Q: The target is an AAA family ATPase from Stenotrophomonas, and the binder is a 66-residue minibinder.

Target sequence: MKLMVGHTKGGTGKTTLALNLGVTQTLRGRDVWMVDADVQGTLLAALAQRGDRLPPIAAAHYTDGDALLSQMKQAYRYDDVVIDAGGRDSPQLRAGLIAVDVLLVPFQPRNFDLWALEDLGHLVKEAEEIRRRRGDAPLRILGVLNQADTAGQDNDQAMALATQTIPGLQALQVQIRRRKSYNNAAADGLAVTEFRPRDTKAIEEIEALVDSVFNNEKAIK

Starting binder: MSFQEQLREVARRRVERRASSLSEEDRKKLLELFERALDKGIIVIFFGRRSPEDQIEFFEASLEPQ

Here is the predicted structure of the unmutated complex.
Amino acid sequence: MKLMVGHTKGGTGKTTLALNLGVTQTLRGRDVWMVDADVQGTLLAALAQRGDRLPPIAAAHYTDGDALLSQMKQAYRYDDVVIDAGGRDSPQLRAGLIAVDVLLVPFQPRNFDLWALEDLGHLVKEAEEIRRRRGDAPLRILGVLNQADTAGQDNDQAMALATQTIPGLQALQVQIRRRKSYNNAAADGLAVTEFRPRDTKAIEEIEALVDSVFNNEKAIK
Amino acid sequence: MSFQEQLREVARRRVERRASSLSEEDRKKLLELFERALDKGIIVIFFGRRSPEDQIEFFEASLEPQ
Repeated sequence: MKLMVGHTKGGTGKTTLALNLGVTQTLRGRDVWMVDADVQGTLLAALAQRGDRLPPIAAAHYTDGDALLSQMKQAYRYDDVVIDAGGRDSPQLRAGLIAVDVLLVPFQPRNFDLWALEDLGHLVKEAEEIRRRRGDAPLRILGVLNQADTAGQDNDQAMALATQTIPGLQALQVQIRRRKSYNNAAADGLAVTEFRPRDTKAIEEIEALVDSVFNNEKAIK
Repeated sequence: MSFQEQLREVARRRVERRASSLSEEDRKKLLELFERALDKGIIVIFFGRRSPEDQIEFFEASLEPQ
């Protein structure tokens, strides 16, 4: 599966989610190619902290859209590809929207940005037209609340607006709550599913997210 | 040293370590492809447990024009 974690807004936690998804799939026995498509290179830098840790994870950083499109011709060599597209309208984001199977859109309920969401909706419409013309399958678009509040009102409002704004976006039932373990693990290039000390609630959240994204289970429910 | 220069140095050390277990021919080819990738702003850290042939093919395809 070719997965992109993407948004036109920075600071939505895309890199942390991409890291957790790609590493957890690797720990589940999948051969995963992790792609950093953001000029900052934050995902690649996090993966570099892993050192010689097993299992080994293939990773590259691409700074332009043409390099990313060329890379997608190699996707068949891997069980999964996980792309971190950065936090802006970029050639890499646009390339990914045409090339991937699944777009995962993280939202932060407290830092919700309707204008960025509308921008993403326009890019999705453009990409779906290109895909349709090429005879490619429709893009699966999944929304996930990231850094979700313990009180649900802001959470529900953010997801409702995202669903109304991005055509075909499916709301995931799983919510990724604010937890120190996500940041602590990411500093060492680790998913919470391998990090010590274990945060069982973070692990449950990430395992549920992996299942919803990669196994097509409970994507709506 | 800048953050990007540090990242490139980390990646170079890992490729060199990987290459030390390969044949002379494969080592030279892999290191050459890695440096060409760096010149184009492509940083590859790791190929996992892929064969030398898969690693080289992956680099060559990543460097091919569209």

Where do they meet?

A: The site centers on a target strand containing Ala59, His61 and Tyr62, which pairs with the binder's strand. The binder's first helix lies against target Leu44 and Ala45, while its third helix and the preceding loop reach target Asp31, Trp33, Gln71, Arg77 and Tyr78. All structures and outcomes here are computed predictions about the interface, not measurements. Each candidate is compared with the parent sequence, the best design so far.

Q: What does the binder substitution Q66Y do?

A: It is predicted to be neutral and is not kept. At the binder's tail, Gln66 hydrogen-bonds to target Ser70 and Lys73. Tyrosine instead rests against target Leu69 and Lys73 and bonds to Arg134, apparently an even trade.

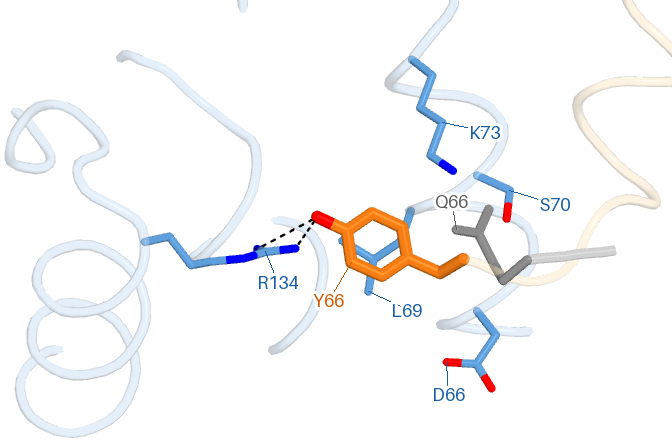
Q66Y is shown with the old side chain gray, the new one orange, and target residues, including Ser70, Lys73 and Arg134, blue. Only one of the repeated predictions is pictured each time, with dashes for its possible hydrogen bonds; the text follows the consensus of the predictions, so the two can differ.

Q: What about F3R, in the first helix?

A: It ranks higher and becomes the parent sequence. Arginine preserves phenylalanine's contact with target Ala45 and adds a hydrogen bond to the backbone of target Gln40. A long side chain with a polar tip probably suits this spot by doing both jobs.

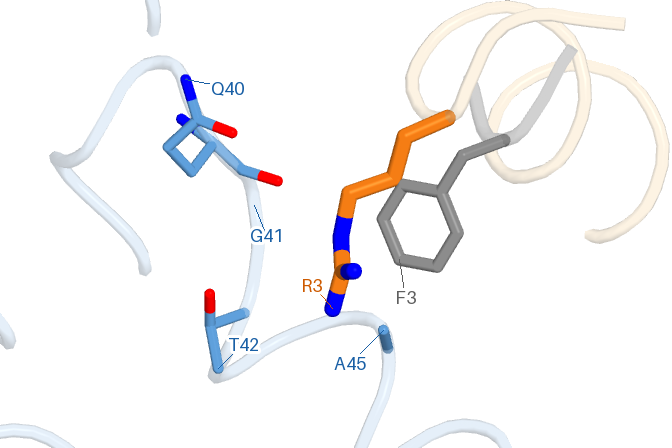
F3R is shown beside target Gln40, Thr42 and Ala45.

Q: And A61D, in the third helix?

A: This candidate ranks about level, so the parent sequence stays. Aspartate exchanges alanine's contact with target Gln74 for a salt bridge to target Arg77. Other contacts come and go, which may cancel any gain.

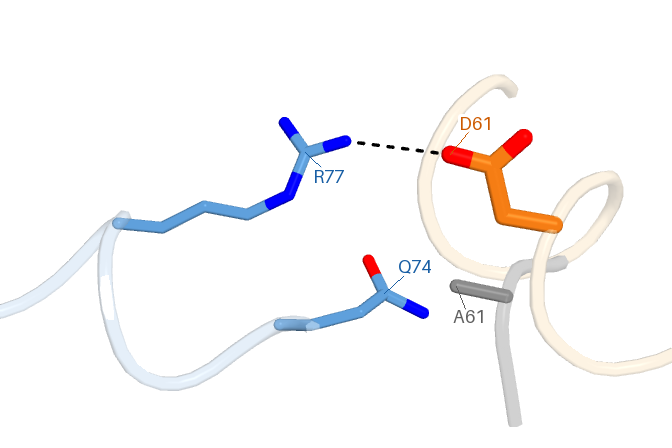
A61D appears with target Gln74 and Arg77.

Q: How do Q55L and Q66H fare together?

A: They are computed to be neutral and are dropped. Position 55, in the binder's third helix, has no lasting target contact with either side chain, and histidine at the tail only grazes target Lys73, which glutamine leans against.

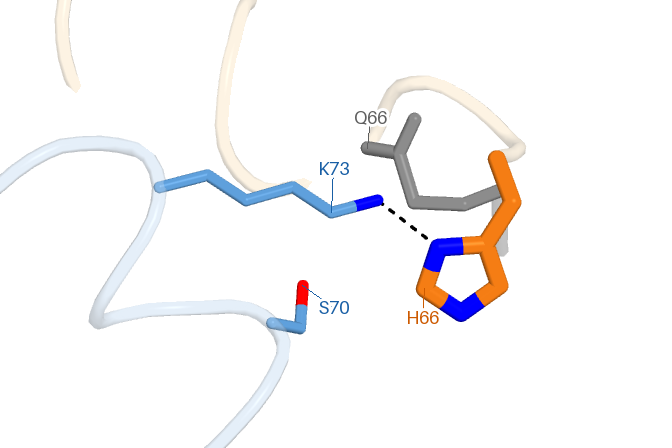
Q66H is drawn near target Ser70 and Lys73.

Q: What happens with Q4L and R14E, both in the first helix?

A: The pair is computed to be favorable and is carried forward. Leu4 brushes target His61, giving up glutamine's bond to the backbone of target Val39. Glu14 loses arginine's contacts with target Gly51 and its salt bridge to Asp52. Meanwhile, binder Phe58 and Ser62 gain hydrogen bonds to target Gln74. The local losses do not explain the improvement, and this candidate cannot separate the two substitutions.

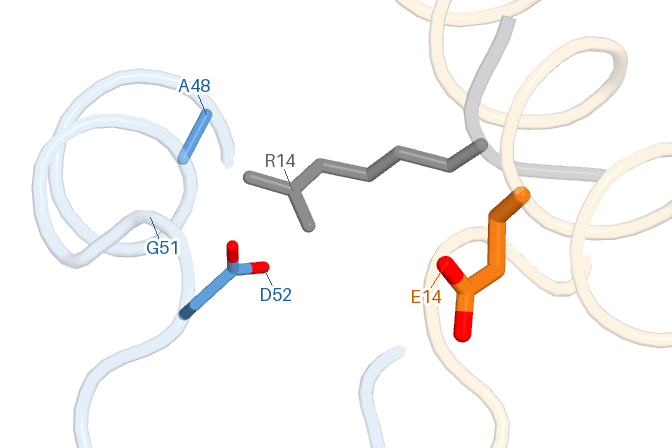
R14E is shown with target Ala48, Gly51 and Asp52.

Q: What about I42Y with G48L?

A: This candidate ranks far lower and is discarded. In the parent sequence, strand residue Ile42 sits against target Tyr62 and Gln71, and loop residue Gly48 skims target Pro56 through Ala58. The candidate cannot be placed reliably on the target. Added bulk or lost glycine flexibility could be responsible.

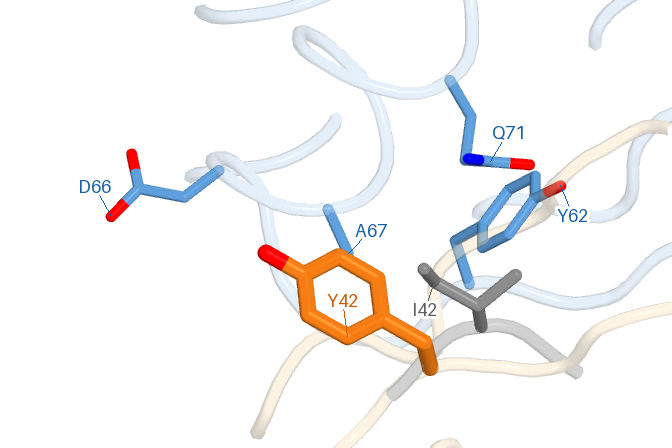
I42Y is overlaid on the parent sequence's pose, near target Tyr62, Ala67 and Gln71.

Q: And R50Y with Q66E?

A: They are predicted to be strongly deleterious and are not kept. Binder Arg50, in the loop after the strand, forms a salt bridge with target Asp31. Tyrosine hydrogen-bonds there and still meets target Tyr78, but lacks the positive charge. Glu66 also loses the hydrogen bond to target Lys73, so both may contribute.

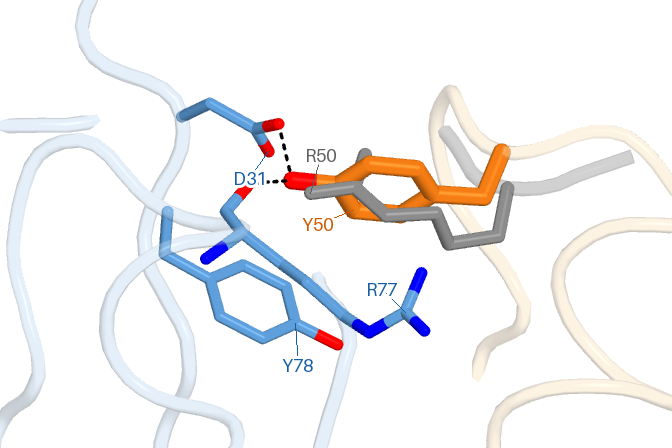
R50Y appears among target Asp31, Arg77 and Tyr78.

Q: What does R49N do in that loop?

A: It ranks lower, and arginine stays. Binder Arg49 bonds to the backbone of target Arg30 and lies against Asp31, whereas asparagine contacts target Pro56 instead. The shorter, uncharged side chain probably serves this acidic spot less well.

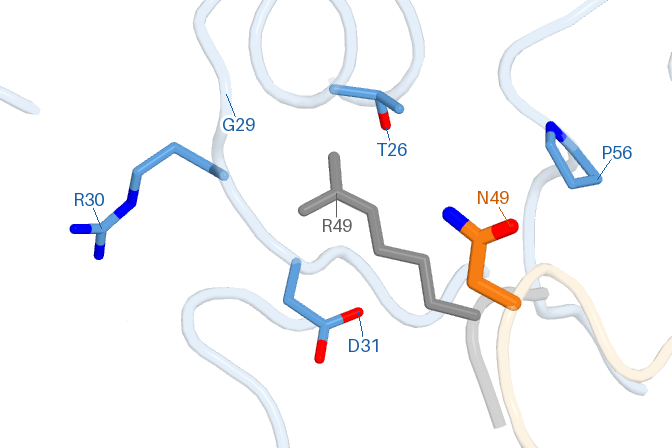
R49N is drawn with target Arg30, Asp31 and Pro56.

Q: How about I42L, in the strand?

A: It is predicted to be neutral and is not adopted. Leucine retains the contacts with target Tyr62 and Gln71 and adds Ala67, suggesting that a similar hydrophobic side chain does the same job.

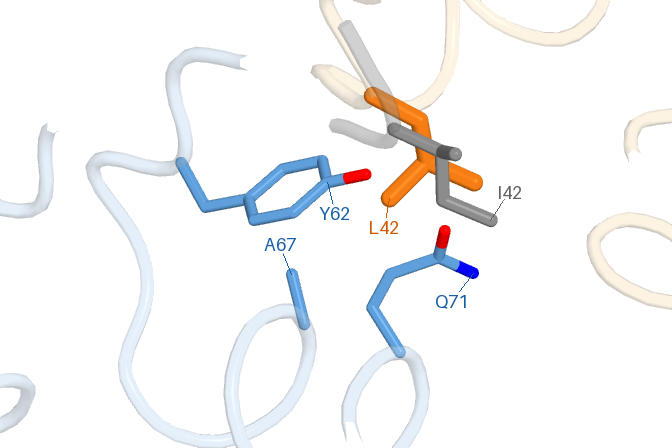
I42L is shown against target Tyr62, Ala67 and Gln71.

Q: And K40L, in the second helix?

A: It is computed to be unfavorable and is dropped. Lysine only grazes target Ala67, and leucine only grazes target Asp64. Binder Arg3, Leu7 and Arg49 lose contacts elsewhere, but others form, leaving no clear explanation.

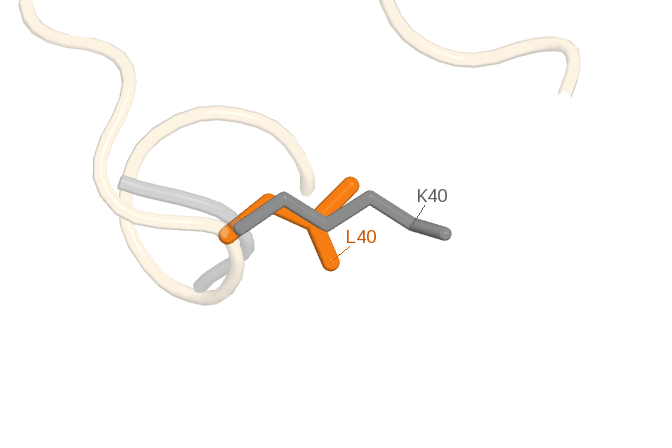
K40L is shown with the old binder laid onto the new pose and no target residue near enough to draw.

Q: What comes of R3H with L7A?

A: This candidate ranks lower and is set aside. Histidine touches target Ala45 but loses arginine's hydrogen bonds to target Gln40 and Thr42. One helical turn along, Ala7 still meets target Leu44 but no longer Gly41. Shorter reach at either position may account for the drop.

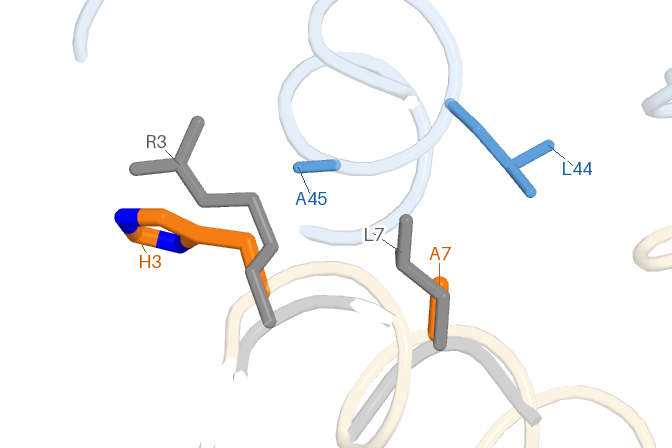
R3H and L7A appear near target Leu44 and Ala45, with the old binder laid onto the new pose.

Q: What about R49K with R50Q?

A: The pair is computed to be strongly unfavorable and is not kept. Lys49 loses the bond to the backbone of target Arg30. Gln50 stays against target Tyr78 but replaces the salt bridge to target Asp31 with a hydrogen bond, again suggesting that charge matters here.

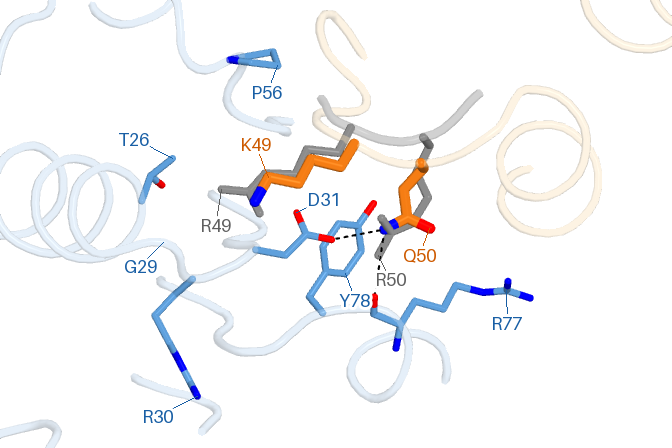
R49K and R50Q are drawn with target Arg30, Asp31 and Tyr78.

Q: How does I43R fare?

A: It ranks far lower, so isoleucine remains. Binder Ile43 rests against target His61 and pairs with it backbone to backbone. With arginine, no dependable binding arrangement emerges. A long, charged side chain plausibly disrupts the fit of the paired strands.

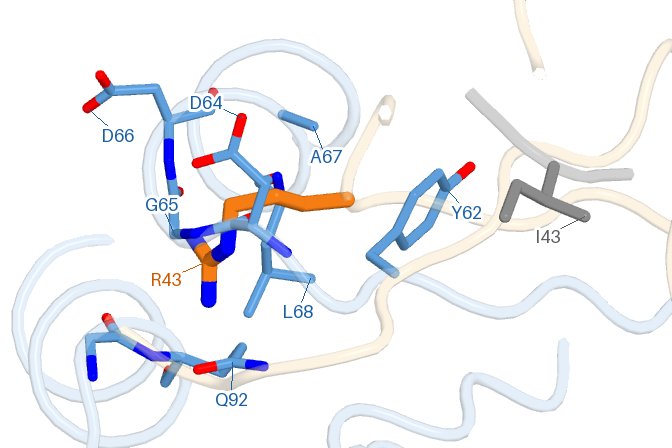
I43R is overlaid on the parent sequence's pose, near target Tyr62, Asp64 and Ala67.

Q: And R3M with R49K?

A: They are predicted to be deleterious and are dropped. Methionine touches target Ala45 but cannot supply arginine's hydrogen bonds to target Gln40 and Thr42. Lysine keeps the charge, yet only skims target Asp31 and loses the bond to Arg30. Both remove a guanidinium group, a versatile hydrogen-bond donor, and either loss could matter.

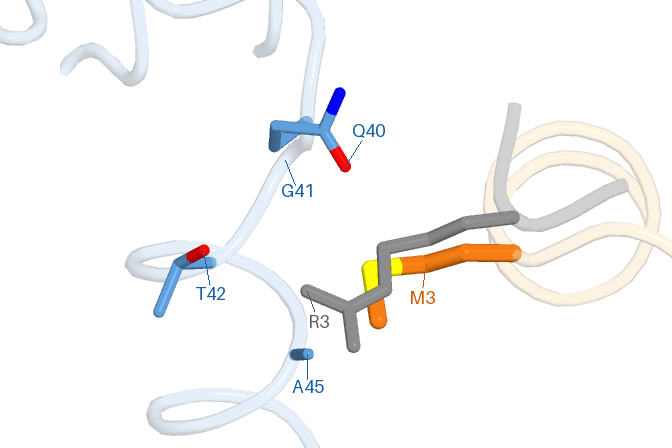
R3M is shown beside target Gln40, Thr42 and Ala45.

Q: What do F46G and A61D do together?

A: They are predicted to be beneficial and enter the parent sequence. In the strand, Gly46 gives up the ring's contacts with target Leu47, Ala48 and Ala59, but keeps the backbone pairing with Ala59. Asp61 only brushes target Gln74. Binder Gly41 gains hydrogen bonds to target Thr63, so removing the ring may let the strand settle differently. A61D alone is neutral in an earlier parent sequence, which points toward F46G without isolating it.

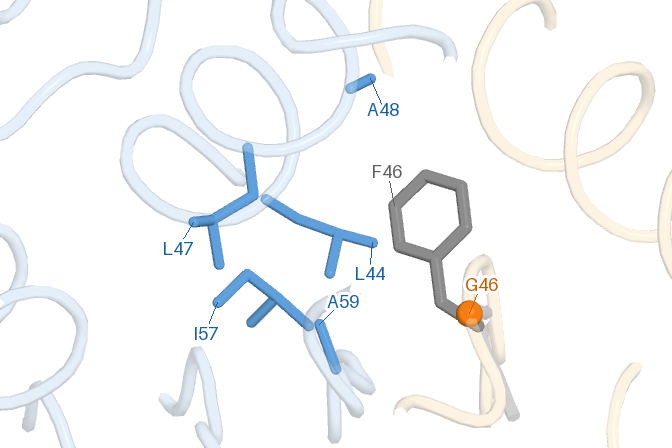
F46G appears with target Leu47, Ala48 and Ala59.

Q: What about K40Y with R50D?

A: This candidate ranks far lower and is discarded. Tyr40 gains contact with target Ala67, but Asp50 puts a negative charge beside target Asp31 and loses arginine's contacts with target Arg77 and Tyr78. Repulsion in place of a salt bridge is the likely cause, though K40Y may contribute.

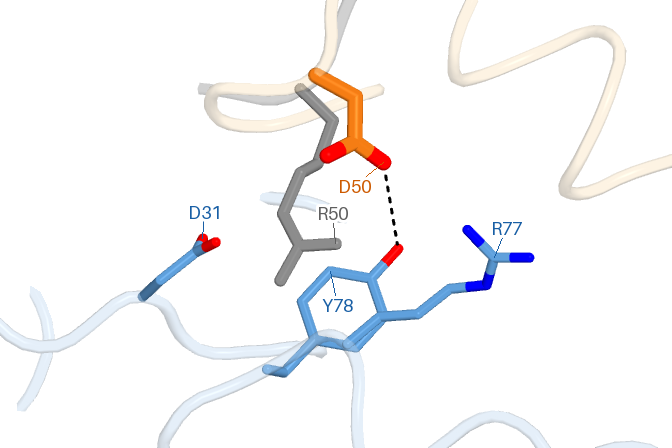
R50D is drawn near target Asp31, Arg77 and Tyr78.

Q: And Q66A?

A: It is computed to be neutral, leaving the parent sequence unchanged. Neither side chain holds a persistent target contact here, consistent with a tail that contributes little.

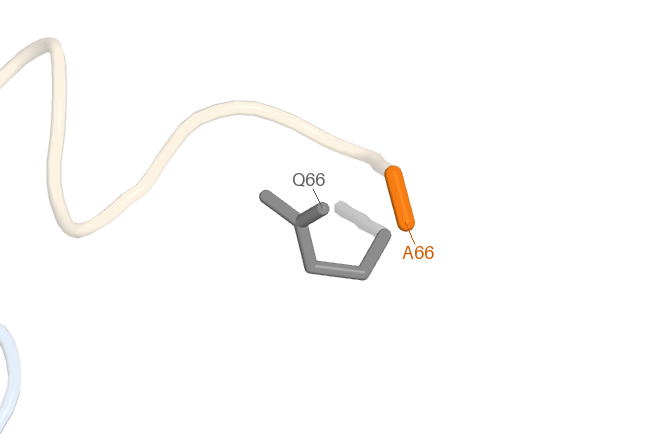
Q66A is shown with no target residue close enough to draw.

Q: How do E14R and I42F fare?

A: They rank about the same as the parent sequence and are not adopted. Arg14 adds a bond to the backbone of target Ala48, and Phe42 contacts target Ala67 as well as Tyr62. Binder Gly41 loses its bonds to target Thr63, possibly offsetting those gains.

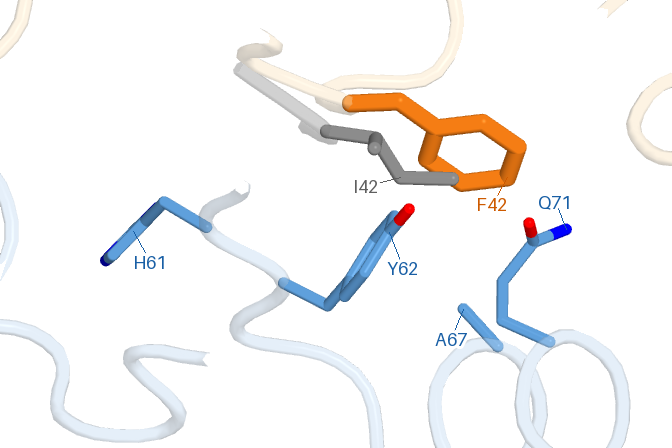
I42F appears beside target His61, Tyr62 and Ala67.

Q: Which design is best overall?

A: The one carrying F3R, Q4L, R14E, F46G and A61D. It ranks far higher than the start, and its interface is predicted with confidence.

Final binder: MSRLEQLREVARREVERRASSLSEEDRKKLLELFERALDKGIIVIGFGRRSPEDQIEFFEDSLEPQ

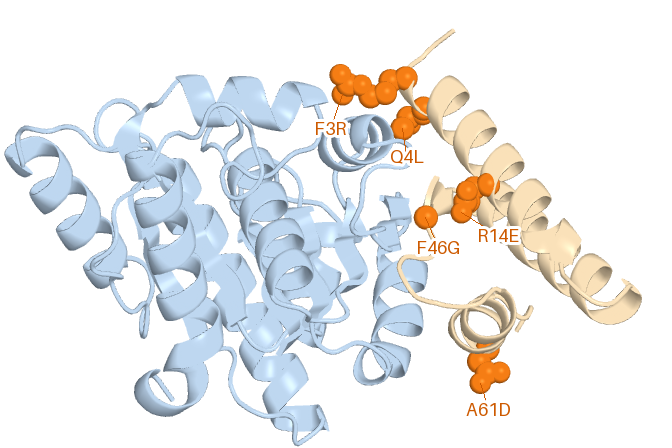
The whole final complex shows the target in pale blue, the binder in pale orange, and side chains that differ from the start as orange spheres.

Q: What does this target want from a binder?

A: The predictions favor a binder backbone paired with target Ala59, His61 and Thr63, supported by hydrophobic binder Ile43 and Ile45. Binder position 42 accepts isoleucine, leucine or apparently phenylalanine, while position 46 needs no large side chain. Binder Leu7 covers target Leu44 and Ala45, and binder Phe58 nestles among target Trp33, Arg77 and Tyr78, although no candidate tests Phe58 or Ile45.

They also favor arginine at binder position 3, for hydrogen bonds to target Gln40 and Thr42, and at positions 49 and 50, near target Asp31. Every candidate replacing Arg50 ranks far lower, though each carries a second substitution. The predictions argue against replacing these arginines, and against I43R, K40L and the combination of I42Y with G48L. Changes at the binder's tail bring no predicted gain.